Designing an antibody Fv against Pcc1

The binder covers a largely helical surface of the transcription factor Pcc1 from Candidatus Woesearchaeota, where charged side chains lie among hydrophobic patches, bordered by loops and strands. Every structure and binding effect described here is computed, and none is measured in a laboratory.

Target sequence: MNYSVCVNAPFVEMLDTFKQEKLGGQRCDVVIKKDDDRLVFEVTAADSIALRATLNAITKLFTVCEKGNKL

Starting design: VH: QVQLKESGPGLVAPSQSLSITCTVSGFPLADLRIHWVRQPPGKGLEWLGMMLLLGRTAYNSALKSRLSISKDNSKSQVFLKMNSLQTDDTAMYYCASSLFIFGERKDYWGQGTSVTVSS VL: DIVMTQSPSSLAMSVGQKVTMNCKSSQSLYDKNFDTNYLAWYQQKPGQSPKLLIYFASNRASGVPDRFIGSGSGTDFTLTISSVEAEDLADYFCQQEYGFPLTFGGGTKVEIK

In silico complex, binder last:
């Protein structure tokens, strides 16, 4: 059983941050693509626990990107 | 203002361990990637390793067996430890980080701390 | 490890002249998924910490003057100072950010006559 989620984010300038963090793992795949002005995260996970952990990691990184703009 | 400041021992004997602290102010450490870079006198820059946002570390391949990077978010401190020092570990040691501010990258570097390895 | 080679090792120029320096990587720094070359340029003035000039091969960092121009792709990169000023006396380093371990080039020393 696979769960899948597609997440779109505006933080194209932060692509090195997302690449370096090596999102995903043994029970979850994360593919990151650039689509015009957006990053597209294609997530597939073997179970809901892996899905939640991966989405939490991704959204944590979104929060970091947003905090930079508050300086 | 985001500021990084290194603090280290100055002089260390050969075969001993080096411990350097990078103290971060003006921004939460939990939201920063922290690099360590060194520069021997009169020479170029050498990347040592980094602490990533999600708690992973990466290290220079040649130095990996002697290096450890850790942090304490509550103290806003990142620690570099290097074992088995030799005289060629004498260098200026820097911590550094990057942020994107309105789509533009800005780097923050400490002023560096000098470490001399001598008998 | 990705090896970064810079040339020339040093050069001297008069104010107003164009400065060109090169950086070569032992493998491509281009990531097709992000359409980006992971190459940065740093300036280090005597007695100072390094300062970021260029990231992603051609983007000027915040506050960097327009005279600093980064170009190139794949394995071959160039930093150009279109009209050098006295304050540009420094060592210049490239760094690949494509993969771990991150690695610096050996540097180019720019002197002003």
């Amino acid at each position: 059983m696979n769960y899948s989620v597609c997440v779109n984010a505006p933080f194209v300038e932060m692509l090195d941050t997302f690449k370096q963090e090596k999102l995903g793992g043994q029970r979850c795949d994360v593919v990151i693509k650039k689509d015009d002005d957006r990053l597209v995260f294609e997530v597939t996970a073997a179970d809901s626990i892996a899905l939640r952990a991966t989405l939490n990691a991704i959204t944590k990184l979104f929060t970091v990107c947003e905090k930079g703009n508050k300086l | 203002q985001v500021q990084l400041k290194e603090s280290g021992p100055g002089l260390v004997a050969p075969s001993q361990s080096l411990s350097i602290t990078c103290t971060v102010s003006g921004f939460p450490l939990a939201d920063l990637r922290i690099h360590w870079v060194r520069q021997p006198p009169g020479k170029g820059l050498e990347w040592l390793g980094m602490m990533l946002l999600l708690g992973r570390t990466a290290y220079n391949s040649a130095l990996k067996s002697r290096l450890s990077i850790s942090k304490d978010n509550s103290k806003s401190q990142v620690f570099l430890k290097m074992n088995s020092l030799q005289t060629d570990d004498t260098a200026m040691y820097y911590c550094a980080s990057s942020l994107f501010i309105f789509g533009e990258r800005k780097d923050y570097w400490g002023q560096g701390t000098s470490v001399t390895v001598s008998s | 490890d990705i090896v970064m080679t810079q040339s020339p090792s040093s050069l001297a120029m008069s104010v107003g002249q164009k400065v060109t320096m090169n950086c070569k990587s032992s493998q491509s720094l281009y990531d097709k998924n992000f359409d980006t070359n992971y190459l940065a340029w740093y300036q280090q003035k005597p007695g100072q910490s390094p300062k970021l000039l260029i990231y992603f091969a051609s983007n000027r960092a915040s506050g960097v003057p327009d005279r600093f121009i980064g170009s190139g792709s794949g394995t071959d990169f160039t930093l150009t100072i279109s009209s050098v000023e006295a304050e540009d006396l420094a060592d210049y380093f490239c760094q690949q950010e494509y993969g771990f371990p991150l690695t610096f080039g050996g540097g180019t020393k720019v002197e002003i006559k």

Binder residues are marked HC (heavy chain) or LC (light chain), and unmarked residues belong to the target. Numbering runs sequentially along each chain. Each mutant is built on the best design so far and replaces it only if predicted to be better.

1. HC D31L replaces an aspartate that touches V64 and pairs with K67, and LC F34L shrinks a ring lying against L15, K19, I32 and L39. Relative to the starting design, predicted binding improves, and both substitutions carry forward. HC L31 retains its packing without the salt bridge, while LC L34 reaches only K19 and I32. These reduced contacts do not explain the gain.

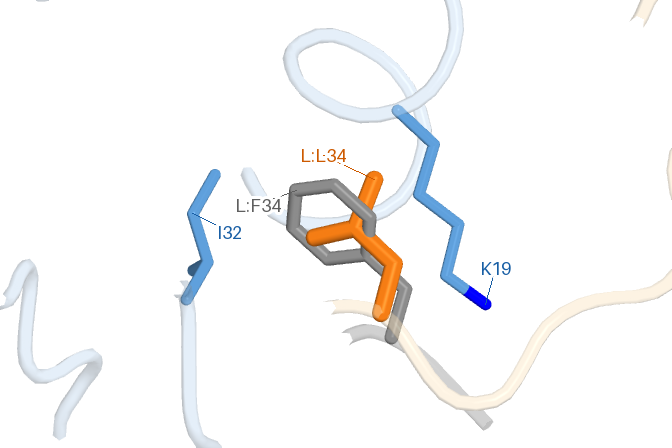
LC F34L near K19 and I32, with the old side chain gray, the new one orange and target residues blue. Each close-up shows one of several predicted models, with close polar atoms joined by dashes; some don't hold up in repeat predictions, and the text doesn't count them.

2. HC L31D restores the aspartate beside V64 and K67, and LC F56Y adds a hydroxyl to a ring touching D16, K19 and Q20. For this mutant, computed affinity improves, and both are kept. The K67 salt bridge returns, and LC Y56 hydrogen-bonds to D16 and the backbone of E13, L15 and D16. Either polar gain could be responsible.

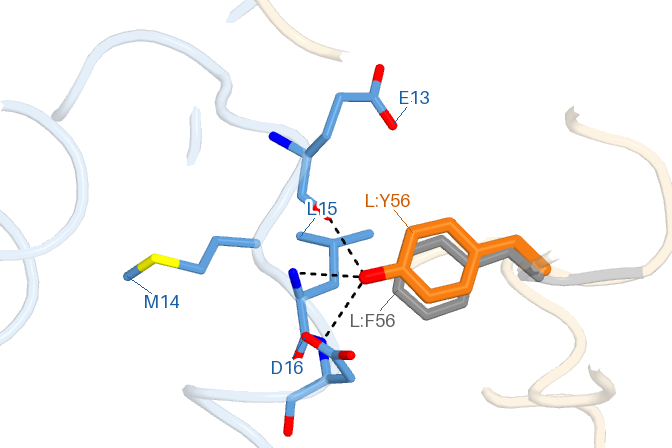
LC F56Y beside E13, M14, L15 and D16.

3. HC F100Y alters a ring resting on E13 and M14, and LC L34F enlarges a leucine touching L15, I32 and K33. Owing to this pair, the modelled complex weakens. HC Y100 touches only D16. LC F34 reaches L39, but neighboring LC N33 loses its backbone hydrogen bond with K34, suggesting that the larger ring displaces the loop.

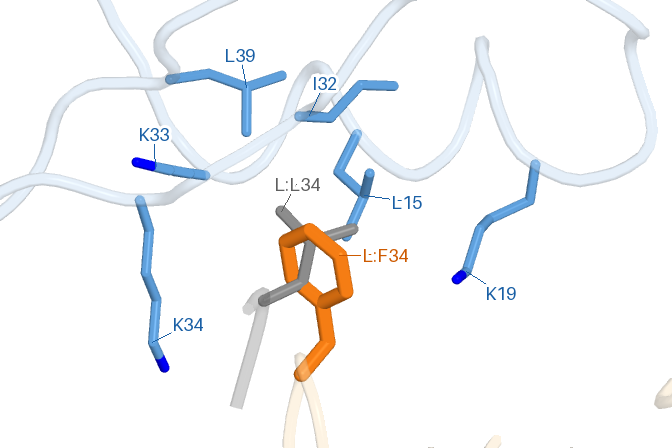
LC L34F among L15, K19, I32, K33, K34 and L39.

4. HC F100I removes the ring on E13 and M14, and LC L102F enlarges a residue that grazes Q20. With these substitutions, the complex is expected to form less readily. LC F102 settles against Q20, but HC I100 holds only M14, and LC Y56 loses its bonds to the E13 and L15 backbone. A branched side chain may cover this patch less well than a ring.

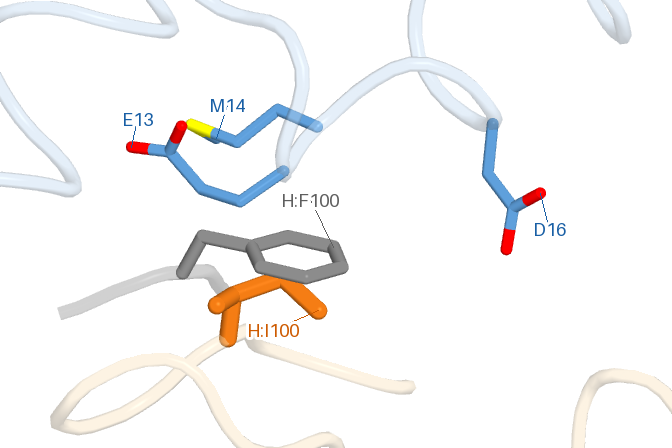
HC F100I near E13, M14 and D16.

5. HC F27Y changes a ring touching L71, and HC L52H replaces a leucine against Q20 and E21. This mutant is predicted to bind far worse. HC H52 hydrogen-bonds to E21, but HC Y27 leaves L71, the pose shifts, and HC R33 trades its salt bridge with D16 for one with E21. The added polarity seems to disturb the existing fit.

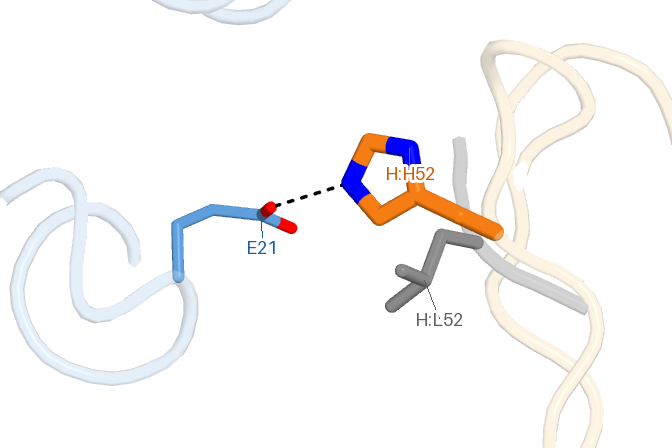
HC L52H beside E21.

6. HC L54K replaces a leucine that touches E21, A57 and K60 and bonds to E21 through its backbone, while HC G103R replaces a glycine just reaching E13. Against the best design so far, predicted binding deteriorates sharply. In a different pose, HC R103 pairs with E21 and HC K54 finds no lasting partner. Repulsion from K60 or the bulk of the arginine could be the cause.

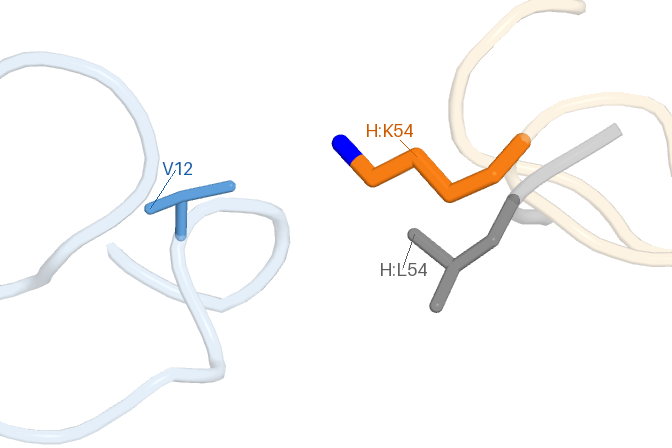
HC L54K with V12.

7. HC L53K replaces a leucine on L61 and V64 whose backbone bonds to E21. LC N33K replaces an asparagine that touches K33 and bonds backbone to backbone with K34. For this mutant, computed affinity declines steeply. No reliable pose emerges, plausibly because one lysine faces a hydrophobic patch and the other faces target lysines.

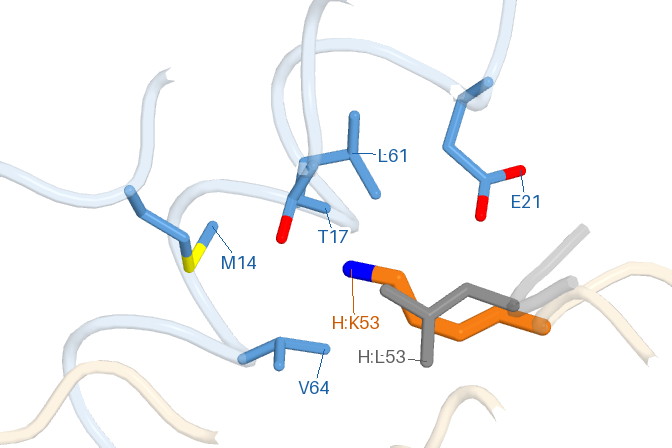
HC L53K on the earlier pose, near M14, T17, E21, L61 and V64.

8. HC F27H changes the ring on L71, and LC T36F enlarges a threonine touching L15. Owing to these substitutions, the modelled complex weakens. HC H27 holds no stable contact, LC F36 meets K19, and the shifted pose again moves HC R33 from D16 to E21. Both more polar replacements for HC F27 lose L71, hinting that this contact helps position the binder.

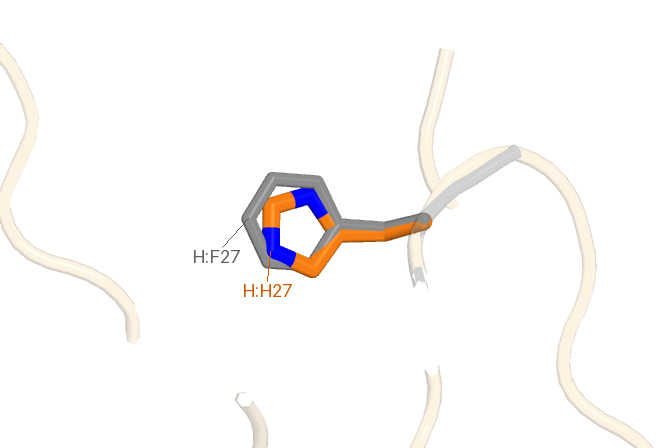
HC F27H, with no target residue near enough to draw.

9. HC R33Y removes an arginine that pairs with D16 and hydrogen-bonds to T17 and Q20, and HC I101E replaces an isoleucine on L71. With this pair, the complex is expected to form far less readily. HC Y33 bonds to E21 and the T17 backbone but cannot supply the salt bridge, and HC E101 sets a charge against L71. Both changes are plausibly costly.

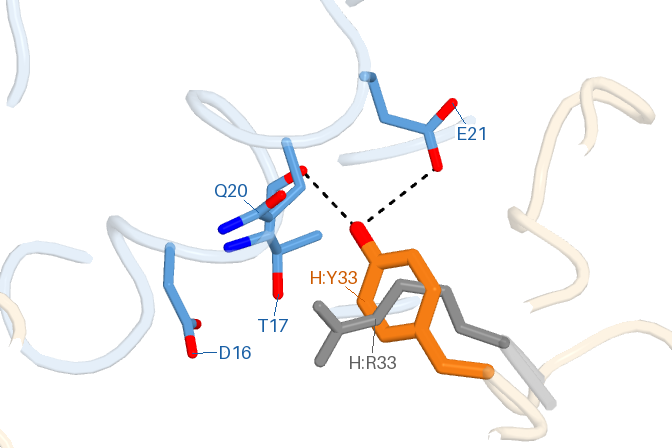
HC R33Y among D16, T17, Q20 and E21.

10. HC R56N shortens an arginine that brushes E21, K22 and G24, and HC F100Y again alters the ring on E13 and M14. This mutant is predicted to bind better and becomes the best design so far. HC N56 only grazes K22, while HC Y100 keeps its packing and adds hydrogen bonds to D16 and the E13 backbone. These bonds, absent in mutant 3, may help, as may removing a positive charge near K22.

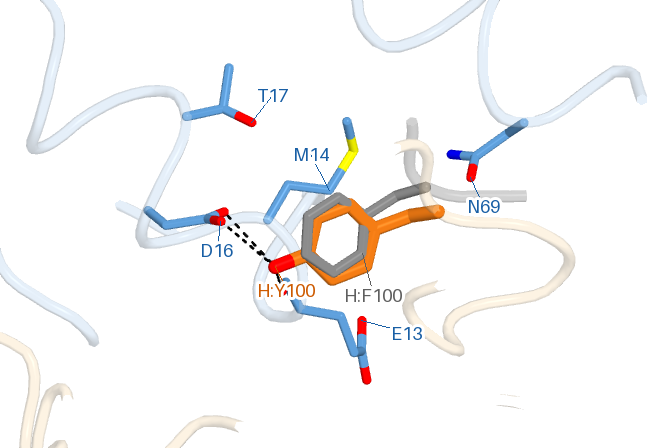
HC F100Y among E13, M14, D16, T17 and N69.

11. HC L53I reshapes the leucine on L61 and V64, and LC Y38F removes the hydroxyl from a ring against L15, D16 and K19. Relative to the best design so far, predicted binding improves, and both carry forward. Each keeps its contacts, while HC L52 gains packing on K22 and HC T57 a backbone hydrogen bond to it. A subtle settling of this heavy-chain loop may explain the gain.

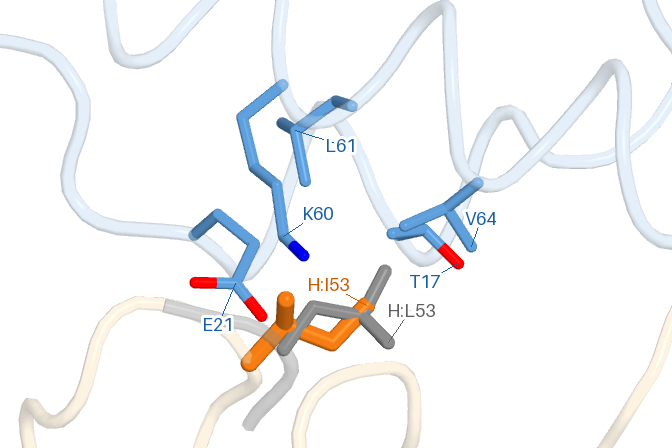
HC L53I near T17, E21, K60, L61 and V64.

12. HC R33P removes the arginine holding D16, T17 and Q20, and LC F38K removes the ring on L15, D16 and K19. For this mutant, computed affinity falls a long way. HC P33 scarcely reaches Q20, LC K38 scarcely reaches K19, and HC Y100 loses its bond to D16. Stripping several partners from D16 probably undermines the center of the interface.

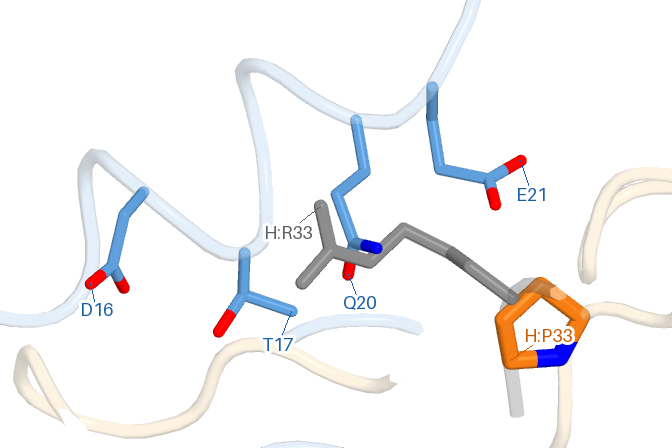
HC R33P near D16, T17, Q20 and E21.

13. HC N56R restores arginine where asparagine now touches K22, and HC F102H changes a ring on N69 and L71. Owing to this pair, the modelled complex weakens greatly, and its pose is uncertain. Earlier designs accommodate HC R56, so suspicion falls on the polar histidine beside L71, though it is not tested alone.

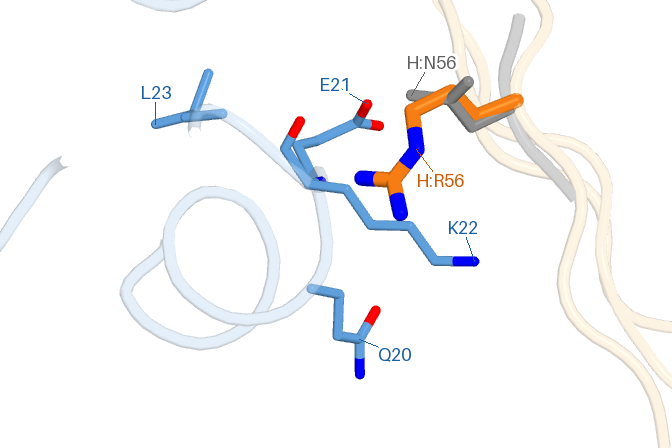
HC N56R on the earlier pose, near Q20, E21, K22 and L23.

14. HC D31E lengthens an aspartate that touches V64 and now pairs with both K60 and K67. HC Y100G deletes the side chain covering E13, M14 and D16. With these substitutions, the complex is expected to form less readily. HC E31 keeps V64 and K67 but misses K60, and HC G100 makes only faint contacts. The lost ring and its hydrogen bond probably matter, although the lost salt bridge may also contribute.

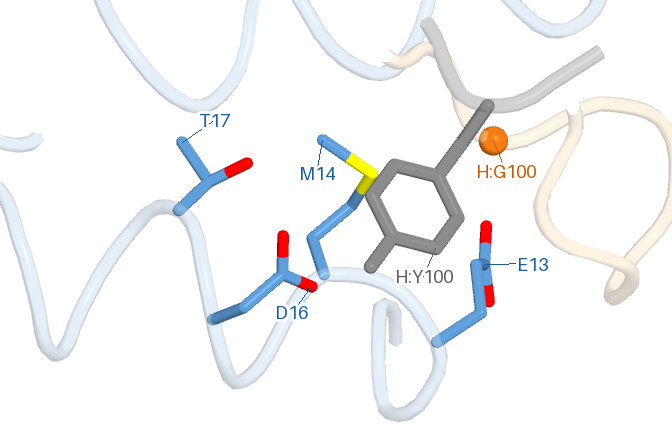
HC Y100G near E13, M14, D16 and T17.

15. HC I53D replaces the isoleucine on L61 and V64, and LC Y56F removes the hydroxyl bonding around E13, L15 and D16. This mutant is predicted to bind far worse. HC D53 has no lasting contact, LC F56 ends up against K67, and HC L52 and HC T57 release K22. Like lysine before it, aspartate seems ill suited to the hydrophobic patch.

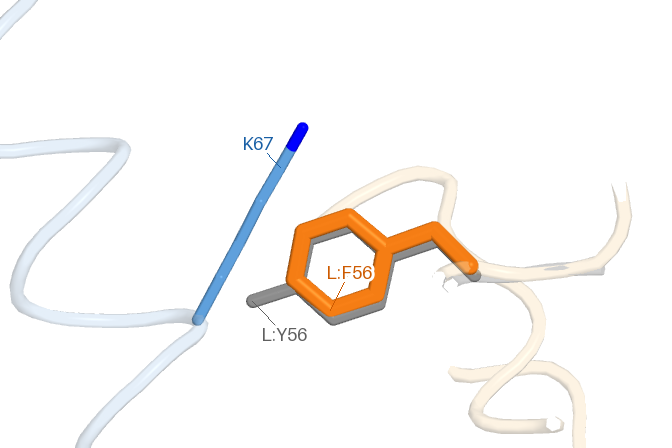
LC Y56F with K67.

16. LC N33L replaces the asparagine touching K33 and K34, and LC Y56F again removes the hydroxyl bonding around D16. Against the best design so far, predicted binding deteriorates. LC L33 preserves the old contacts, including the backbone bond, whereas LC F56 rests on L15 and D16 with no hydrogen bonds. The missing hydroxyl is therefore the likelier cause.

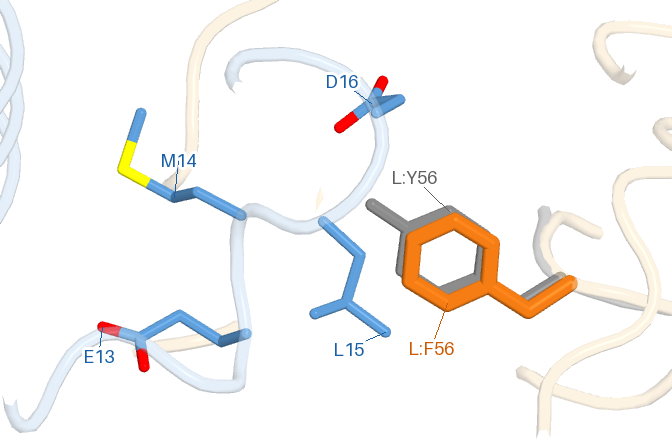
LC Y56F beside E13, M14, L15 and D16.

The best design overall is mutant 11, which carries HC L53I, HC R56N, HC F100Y, LC F34L, LC Y38F and LC F56Y. It has a confidently modelled interface and is predicted to bind far better than the starting design.

Final design: VH: QVQLKESGPGLVAPSQSLSITCTVSGFPLADLRIHWVRQPPGKGLEWLGMMLILGNTAYNSALKSRLSISKDNSKSQVFLKMNSLQTDDTAMYYCASSLYIFGERKDYWGQGTSVTVSS VL: DIVMTQSPSSLAMSVGQKVTMNCKSSQSLYDKNLDTNFLAWYQQKPGQSPKLLIYYASNRASGVPDRFIGSGSGTDFTLTISSVEAEDLADYFCQQEYGFPLTFGGGTKVEIK

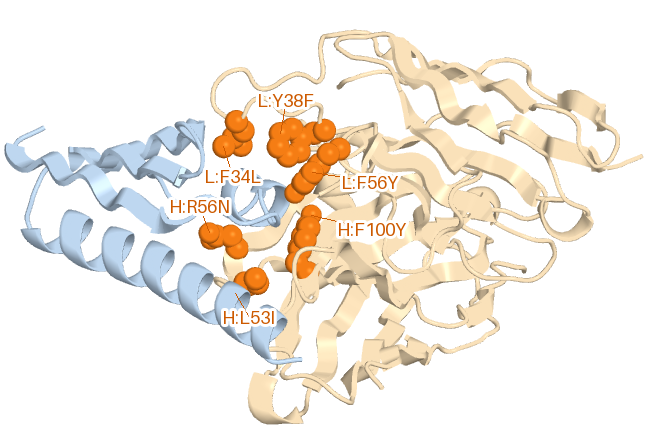
The whole final complex, with the target pale blue, the binder pale orange and side chains that differ from the start as orange spheres.

Because substitutions come in pairs, the lessons for single positions are inferences. The predictions favor surrounding D16 with polar partners: arginine at HC 33 for a salt bridge, and tyrosines at HC 100 and LC 56 for both packing and hydrogen bonds. They also favor aspartate at HC 31, between K60 and K67.

Elsewhere the predictions favor hydrophobic side chains. Isoleucine at HC 53 covers L61 and V64, flanked by leucines at HC 52 and HC 54, while HC F27, HC I101 and HC F102 gather on L71. On the light chain, LC F38 covers L15 and K19, and a compact LC L34 fits beside I32, leaving LC N33 bonded to the K34 backbone. The changes to avoid are charges at HC 53 or HC 54, polar groups against L71, and any loss of the partners around D16.